# Tuning a minibinder against FliS

Our target is the flagellar protein FliS from Rhodobacterales.

Target sequence: MSLHLARQTYKRAAQTDDALPADPHAVIGVALAELHSALGTLAAAAELRRPLPPRSMTLALSSIYLLQSSLDFERGGEIATSLFQVYEYCREQVAVAFRDKGEGADGLARATEFIATLREAWQSMDARGAAG

Starting binder sequence: SEEEKKRSARKFIRAGLRLLRAFLREFLRRGSVDDEPAERFAENIRRQIEKDIEEAGLSEEEAEEYFRMYDEILERYRRARR

This is the structural model for those sequences.
Amino acid sequence: MSLHLARQTYKRAAQTDDALPADPHAVIGVALAELHSALGTLAAAAELRRPLPPRSMTLALSSIYLLQSSLDFERGGEIATSLFQVYEYCREQVAVAFRDKGEGADGLARATEFIATLREAWQSMDARGAAG
Amino acid sequence: SEEEKKRSARKFIRAGLRLLRAFLREFLRRGSVDDEPAERFAENIRRQIEKDIEEAGLSEEEAEEYFRMYDEILERYRRARR
Repeated sequence: MSLHLARQTYKRAAQTDDALPADPHAVIGVALAELHSALGTLAAAAELRRPLPPRSMTLALSSIYLLQSSLDFERGGEIATSLFQVYEYCREQVAVAFRDKGEGADGLARATEFIATLREAWQSMDARGAAG
Repeated sequence: SEEEKKRSARKFIRAGLRLLRAFLREFLRRGSVDDEPAERFAENIRRQIEKDIEEAGLSEEEAEEYFRMYDEILERYRRARR
């Protein structure tokens, strides 16, 4: 995923000097990785009808909050709105699974796969250098 | 409820289609020679839509509409790619 899309869709981090550039692509990538991992753990627990790990619940909800609060709706427009709705879906599926693990397992699995798809696209555009 | 499940799935599918359009537009703007990442992203989105339709029990008529939208987005990308 290019730095241009990140700068267009998410709020630009404050820049100080060349040694400490705020890179929204890297920051969002980390948040997506954390969300993906947390949702996957919750989905597995829900599928097995086991207690949802509190740490994973916290990580999922805080990652969702970070991703949603970082959106720049003025510059990102419809893209930012669409991402907000995807993250809203993720939050809803966590809530469903918290109420009823059996009901929520499928939704958590779908959310996990979508975040994986988004994360792969986010990372793979940068990884496809010409050198090979 | 079942109706809430369908409503959530429809919102999720539409958001996915909007993201597909936006990301393919970004791939075009970058002018990358390799289109594999864009095509793989599109395939993953299609697979997700298929799962959402099946799991929510959306009608065949709705499914046809979503895949028509998907096909139009992907065809526009491929045409512009040339």

Every structure and every effect on binding here is a computed prediction, not a measurement.

## 1. p.Gly16Ile

We begin with p.Gly16Ile, and predicted affinity improves greatly over the starting design. Gly16, on the binder's first helix, has no side chain and only grazes the target's Phe114. Isoleucine rests against that ring, plausibly filling a hydrophobic gap and perhaps steadying the helix as well. This mutant becomes our template, the best design so far and the one we build on.

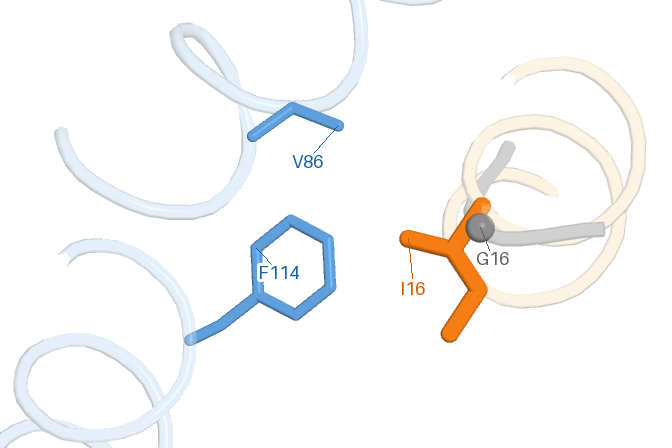
Here is p.Gly16Ile, with the old residue in gray, the new side chain in orange, and target residues Val86 and Phe114 in blue. Each close-up shows one of several predicted models, with close polar atoms joined by dashes; the discussion ignores those that don't recur across predictions.

## 2. p.Phe12His and p.Arg29Gln

Now, when it comes to p.Phe12His with p.Arg29Gln, both on the first helix, predicted binding gets worse. The binder's Phe12 lies against Val86, Tyr89 and Phe114 of the target, while the smaller, more polar histidine keeps only Tyr89. At position 29, glutamine gives up a faint contact with the target's His4. The lost hydrophobic packing is the likelier cause, but we cannot separate the replacements. We keep the template.

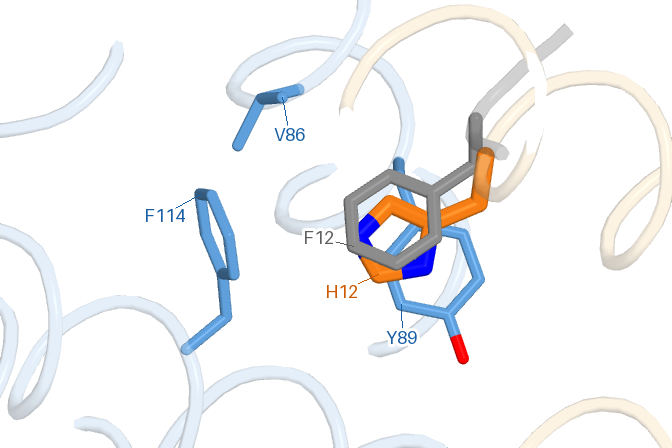
We see p.Phe12His with target residues Val86, Tyr89 and Phe114.

## 3. p.Gln48His

Where p.Gln48His is made, on the second helix, the binder's computed affinity climbs. Glutamine leans on the target's Phe114 alone. Histidine keeps that contact, reaches the target's Glu113 and Thr117, and forms a hydrogen bond with Thr117. A compact ring carrying polar nitrogens seems to suit this border between oily and polar surface. An unfavorable pairing of binder Glu55 with target Asp106, both negative, also disappears. We carry His48 forward alongside Ile16.

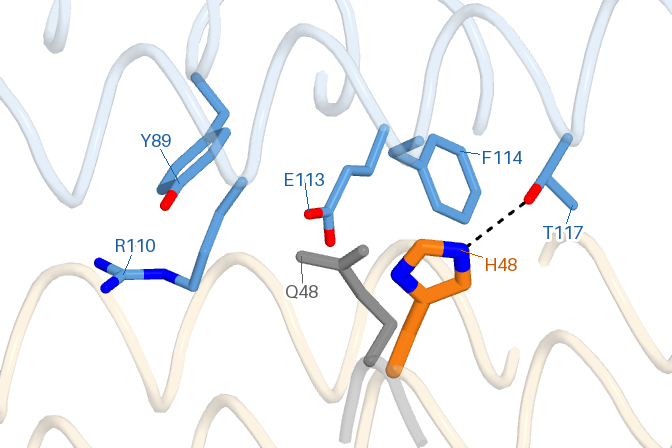
This view shows p.Gln48His with target residues including Glu113, Phe114 and Thr117.

## 4. p.Phe23Met and p.Glu55Phe

Against the template, p.Phe23Met with p.Glu55Phe is predicted to leave binding about the same. On the first helix, Phe23 touches the target's Leu118, Ala121 and Met125; methionine keeps Met125 and trades the others for Leu5. On the second, Phe55 still lies against the target's Arg110 but cannot form glutamate's salt bridge. The binder's Arg18 and Arg21 also lose polar links to target Gln85 and Glu78, respectively. Gains and losses may cancel, and the template stands.

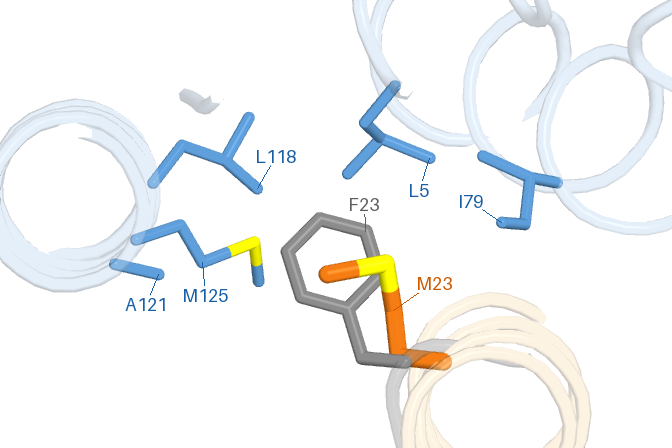
Here p.Phe23Met appears with target residues Leu5, Ile79, Leu118, Ala121 and Met125.

## 5. p.Phe41Ser and p.Asn44Tyr

Next come p.Phe41Ser and p.Asn44Tyr, and predicted affinity worsens sharply. In the template, both second-helix residues contact the target's Thr117, and Phe41 also covers its Ala121. The mutant cannot be placed reliably on FliS, so we have no new contacts to read. Removing a large hydrophobic side chain could hurt, as could adding a bulky one a turn away. Neither replacement is kept.

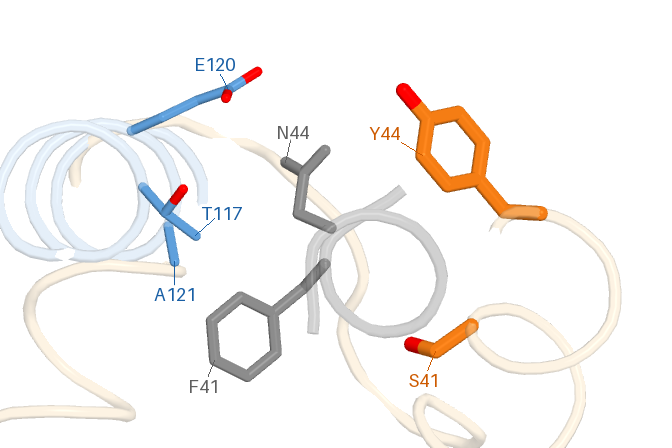
The mutant with p.Phe41Ser and p.Asn44Tyr is laid onto the template's pose, beside target residues Thr117, Glu120 and Ala121.

## 6. p.Ala22Lys

When it comes to p.Ala22Lys, modelled binding gets much worse. Ala22, on the first helix, sits against the target's Ile79. Lysine does too, and the binder's Leu19 and Phe23 now join it there, so lost contacts do not explain the drop. One possibility is that a long, charged side chain is costly so close to a hydrophobic residue. Alanine stays.

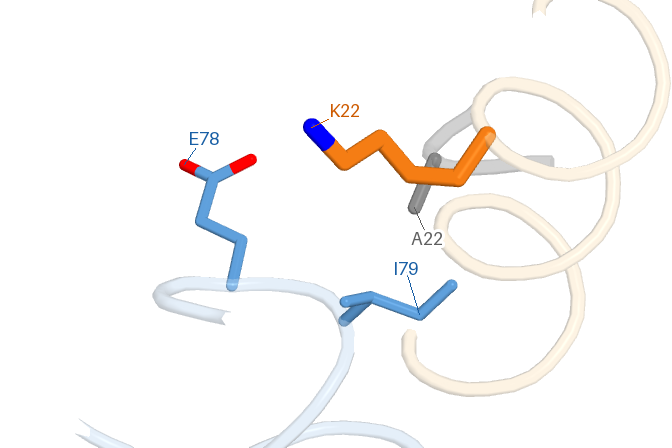
We look at p.Ala22Lys beside the target's Glu78 and Ile79.

## 7. p.Ile45Leu

Where p.Ile45Leu is made, predicted affinity falls. Either side chain reaches from the second helix to the target's Phe114, and the mutant even adds a contact between binder Arg18 and target Ser82. Leucine and isoleucine are equal in size and differ in where they branch, but the contacts offer no clear reason for this result. The template retains Ile45.

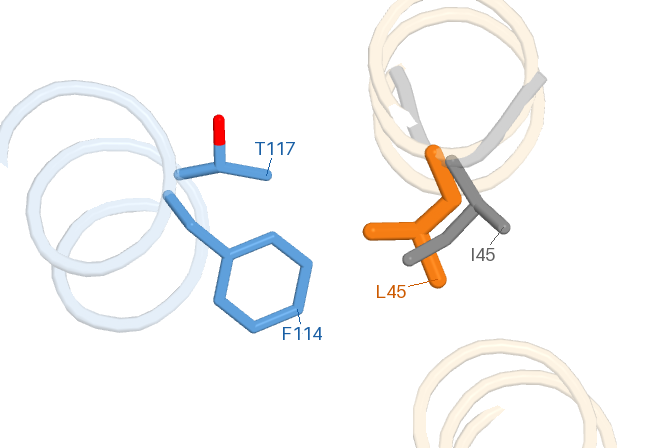
This is p.Ile45Leu with the target's Phe114 and Thr117.

## 8. p.Phe12Ile and p.Asn44Leu

Against the template, p.Phe12Ile with p.Asn44Leu is predicted to give a far poorer binder. Before the change, the binder's Phe12 spans target Val86, Tyr89 and Phe114, while its Asn44 meets target Thr117. Afterward, no trustworthy arrangement of the complex emerges. We have removed an aromatic ring from one helix and a polar amide from the other, and either might matter. We set both replacements aside.

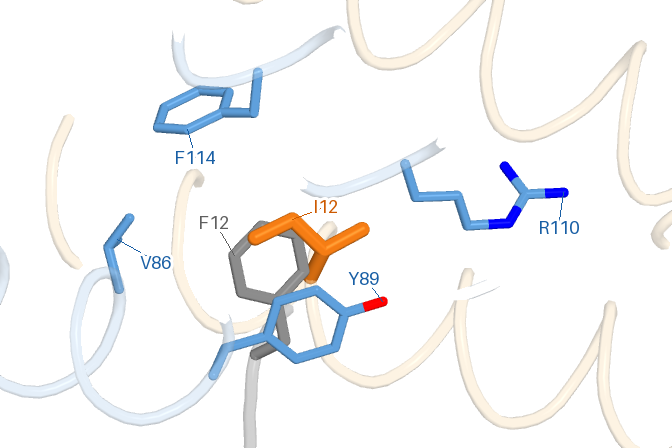
Here p.Phe12Ile is drawn with target residues Val86, Tyr89, Arg110 and Phe114.

## 9. p.Phe12Val

Take p.Phe12Val on its own: computed affinity worsens. Valine holds on to the target's Tyr89 but loses Val86 and Phe114, just as histidine does. Binder Glu55 also comes close to the like-charged target Asp106 again. Because valine is hydrophobic, we can infer that oiliness alone is not enough here, and that phenylalanine's reach and broad face probably count. Phe12 remains.

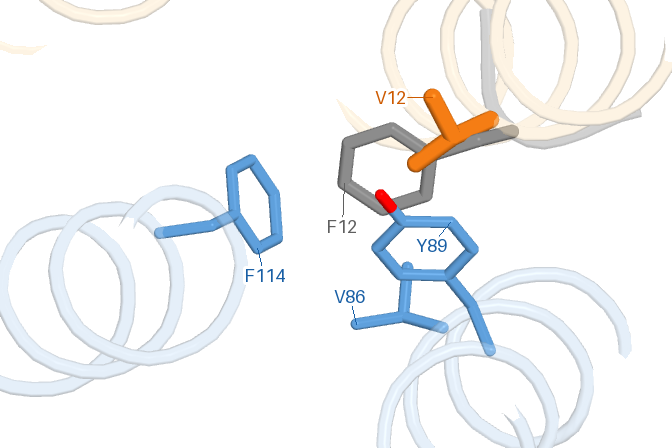
We see p.Phe12Val with the target's Val86, Tyr89 and Phe114.

## 10. p.Ala15Ser and p.Arg25Asn

Now, with p.Ala15Ser and p.Arg25Asn, both on the first helix, predicted binding stays roughly where it is. Ala15 rests on the target's Gln85, whereas serine only brushes that residue and nearby Ser82. Asparagine gives up Arg25's salt bridge to the target's Glu78, and binder Phe23 loses touch with target Leu118. Apparently the interface can absorb these losses, but with no gain, we keep the template.

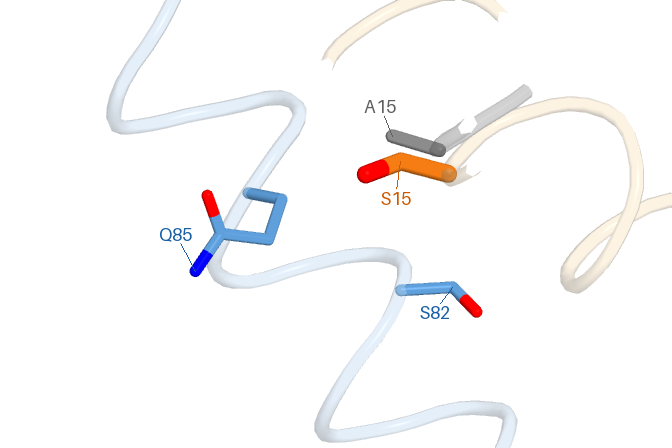
This view places p.Ala15Ser beside target residues Ser82 and Gln85.

## 11. p.Ala22Met and p.Arg40Met

Where p.Ala22Met and p.Arg40Met are made together, expected affinity drops. Met22 contacts the target's Ile79, as alanine does. On the second helix, Met40 loses arginine's salt bridge to the target's Glu120 and finds no lasting partner. The binder's Ala15 and Arg21 also part from target Gln85 and Glu78, respectively. Crowding at position 22 would fit the lysine result too, though the lost bridges could be responsible. Neither replacement goes forward.

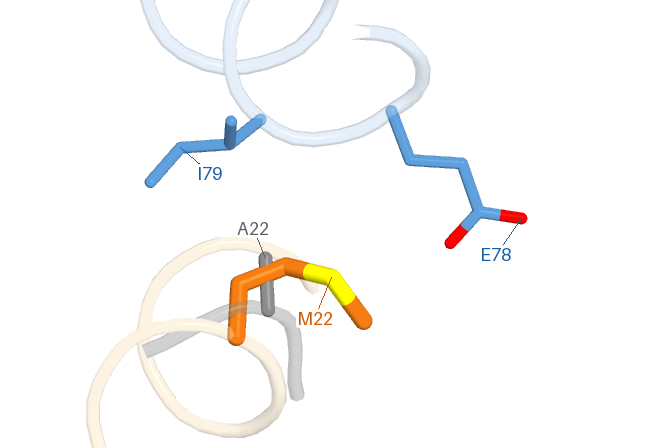
Here is p.Ala22Met with target residues Glu78 and Ile79.

## 12. p.His48Trp

Against the template, p.His48Trp is predicted to leave a much weaker binder. His48 nestles among the target's Glu113, Phe114 and Thr117, with a hydrogen bond to the last. With tryptophan, the binder's position on FliS is too uncertain to interpret. The double ring may be too large for this spot, or unable to reproduce histidine's bonding geometry. We stay with histidine.

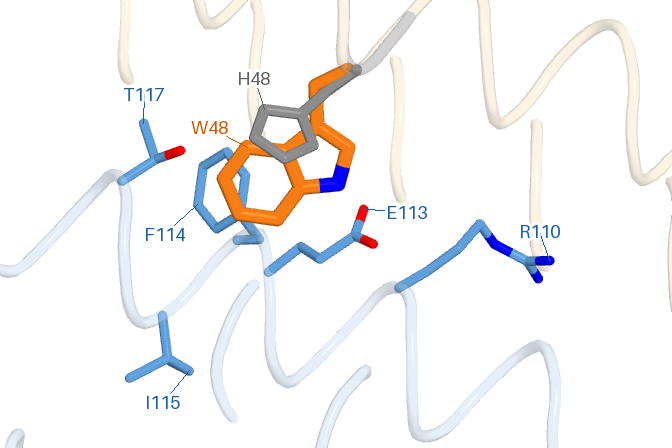
The p.His48Trp mutant is laid onto the template's pose, with target residues including Glu113, Phe114 and Thr117.

## 13. p.Arg30Lys

We turn to p.Arg30Lys, and predicted affinity is essentially maintained. Arg30, at the end of the first helix, donates a hydrogen bond to the backbone of target Met125, but sits near the target's positive Arg128. Lysine leaves both and touches target Met1. The binder's Phe23 and Phe27 also let go of target Leu118 and Met125, respectively. Relief from repulsion may offset the losses. The template is unchanged.

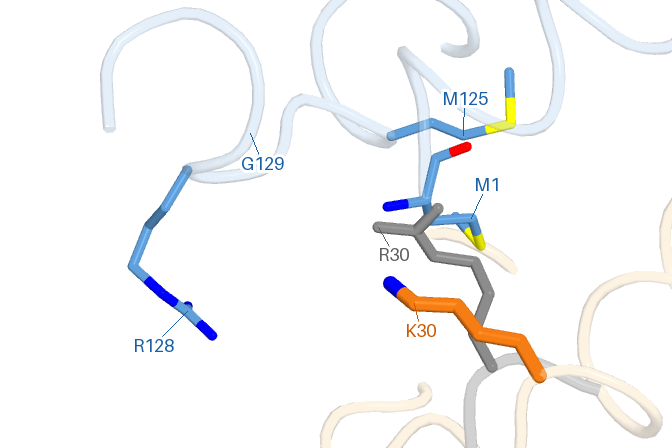
We see p.Arg30Lys with target residues Met1, Met125, Arg128 and Gly129.

## 14. p.Phe23Met and p.Phe27Trp

Now, when it comes to p.Phe23Met with p.Phe27Trp, modelled binding gets better. These positions lie a turn apart on the first helix. Met23 again exchanges the target's Leu118 and Ala121 for Leu5 while keeping Met125, and Trp27 sets a larger ring against that same Met125. Elsewhere, binder Lys51 gains contact with target Arg110, and binder Glu26 leaves target Leu5.

A flexible side chain beside a broad ring may fit this hydrophobic patch well, but neither replacement is tested alone, so the credit belongs to the pair. Both enter the template.

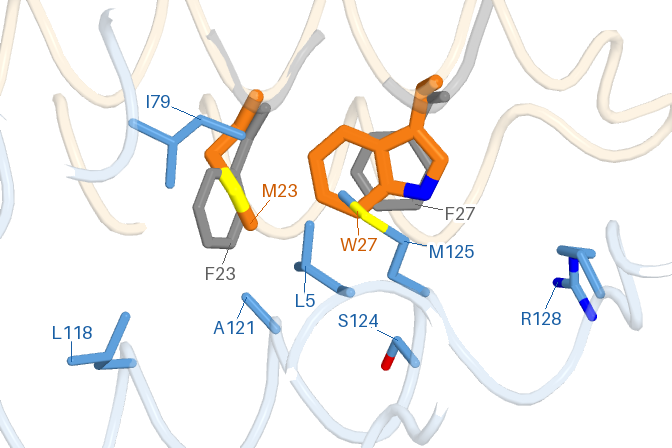
Here p.Phe23Met and p.Phe27Trp appear with target residues including Leu5, Leu118, Ala121 and Met125.

## 15. p.Trp27Phe and p.Glu55Met

Where p.Trp27Phe and p.Glu55Met are made, computed affinity is more or less preserved. The restored Phe27 touches the target's Met1 instead of Met125. Met55 stays against the target's Asp106 and Arg110, shedding both a repulsion from the first and a salt bridge to the second. The binder's Ser8 and Pro37 lose their respective links to target Gln93 and Ser124. Tryptophan may be dispensable, or Met55 may compensate for its removal. We keep Trp27 and Glu55.

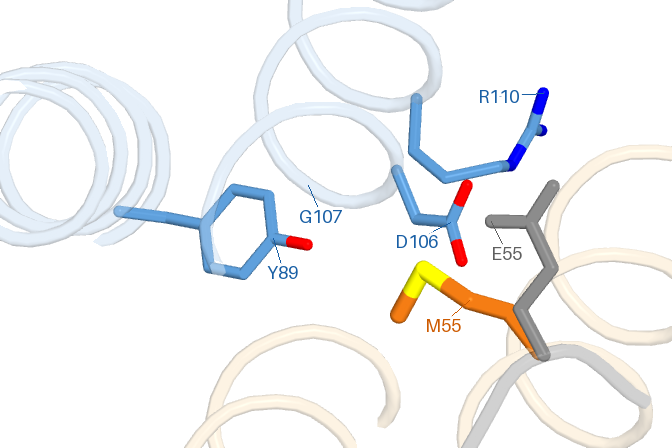
This is p.Glu55Met with target residues Tyr89, Asp106, Gly107 and Arg110.

## 16. p.Arg18Tyr and p.His48Trp

Against the template, p.Arg18Tyr with p.His48Trp is predicted to make a far poorer binder. Arg18, on the first helix, forms hydrogen bonds with the target's Thr81 and Gln85; tyrosine instead leans on its Glu78. Trp48 lies against target Arg110, Glu113 and Phe114, but lacks the hydrogen bonds histidine makes to Arg110 and Thr117 in this template. Lost polar bonding is a plausible cause. Since Trp48 alone is already very damaging, we cannot judge Tyr18 separately. Both are discarded.

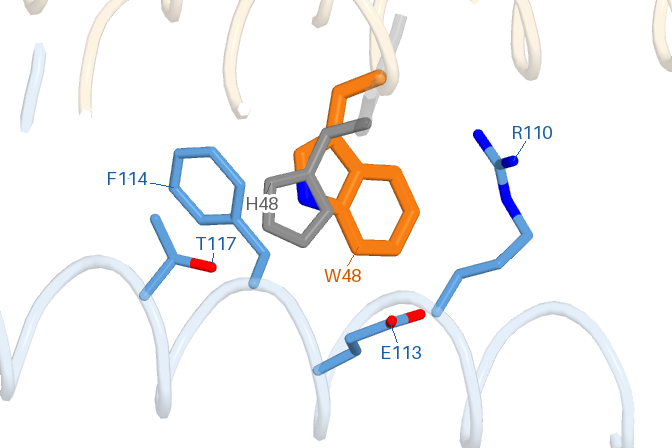
We look at p.His48Trp among target residues Arg110, Glu113, Phe114 and Thr117.

## 17. p.Arg25Ala

Consider p.Arg25Ala: predicted affinity holds about steady. Alanine loses the salt bridge to the target's Glu78 and makes no stable contact of its own, while binder Asn44 gains a hydrogen bond to target Glu120. Together with the earlier asparagine replacement, this suggests that Arg25's bridge is optional, perhaps because the binder's Arg21 can also pair with Glu78. The template stands.

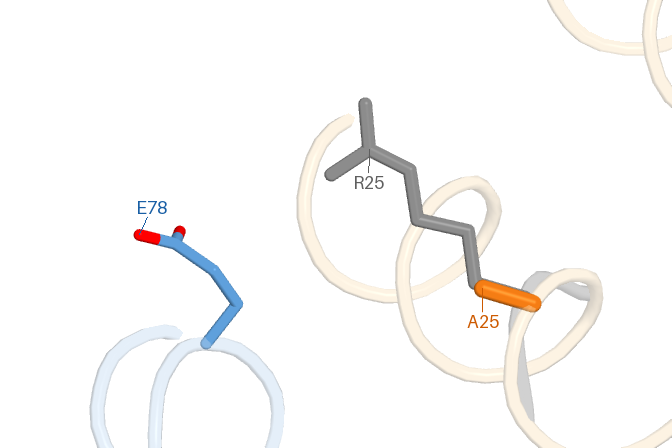
Here p.Arg25Ala is shown with the target's Glu78.

## 18. p.Ile45Asn

When it comes to p.Ile45Asn, expected binding stays about where it is. Isoleucine rests on the target's Phe114, while asparagine only skims Phe114 and Thr117. Other contacts shift: the binder's Leu19, Glu26 and Asn44 gain target Ile79, Leu5 and Glu120, respectively, while its Ser8 and Asp52 lose polar links to target Gln93 and Arg110. These changes may balance, but they do not explain why asparagine is tolerated when leucine, in an earlier template, is not. Ile45 stays.

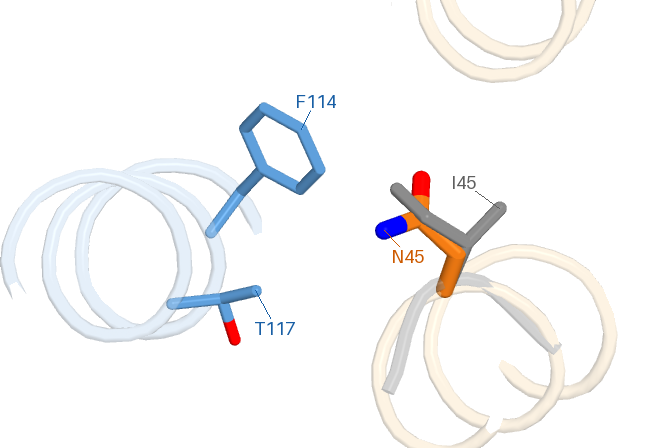
This view shows p.Ile45Asn with target residues Phe114 and Thr117.

## What FliS asks of a binder

The best design overall is mutant 14, which carries p.Gly16Ile, p.Phe23Met, p.Phe27Trp and p.Gln48His. It is predicted to bind far better than the starting design, and its interface is modelled with confidence.

Its sequence: SEEEKKRSARKFIRAILRLLRAMLREWLRRGSVDDEPAERFAENIRRHIEKDIEEAGLSEEEAEEYFRMYDEILERYRRARR

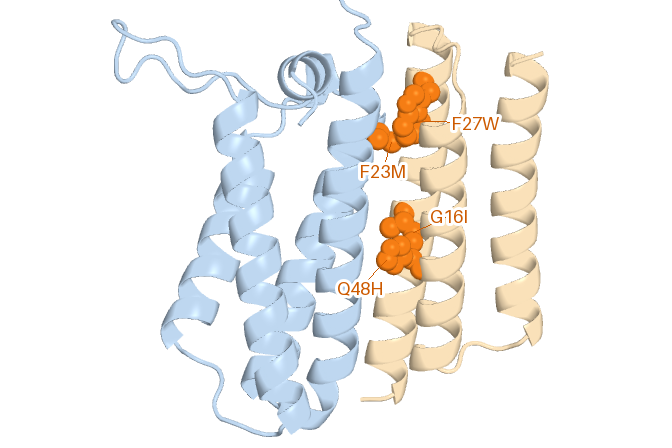
The whole complex shows FliS in pale blue and the binder in pale orange, with side chains that differ from the start as orange spheres.

The predictions favor, above all, hydrophobic cover around the target's Phe114. On the binder, isoleucine in place of glycine at position 16 gives the largest gain, and Phe12 spans target Val86, Tyr89 and Phe114 as histidine and valine do not. The binder's Leu19 and Ile45 complete this cluster, although Leu19 is untested and position 45 follows no simple rule.

Beside that cluster, they favor histidine at binder position 48, compact and able to form hydrogen bonds with target Thr117 and Arg110. They also favor a small alanine at position 22, facing target Ile79, and the binder's Met23 and Trp27 together near target Leu5 and Met125. Keeping the binder's Arg18, Arg40, Phe41 and Asn44 is prudent, though the evidence comes only from paired replacements. Binder positions 15, 25, 30 and 55 appear more forgiving, even where a salt bridge is lost.

What the predictions advise against is shrinking the binder's Phe12, placing a long side chain at position 22, swapping Ile45 for leucine, or putting tryptophan at position 48.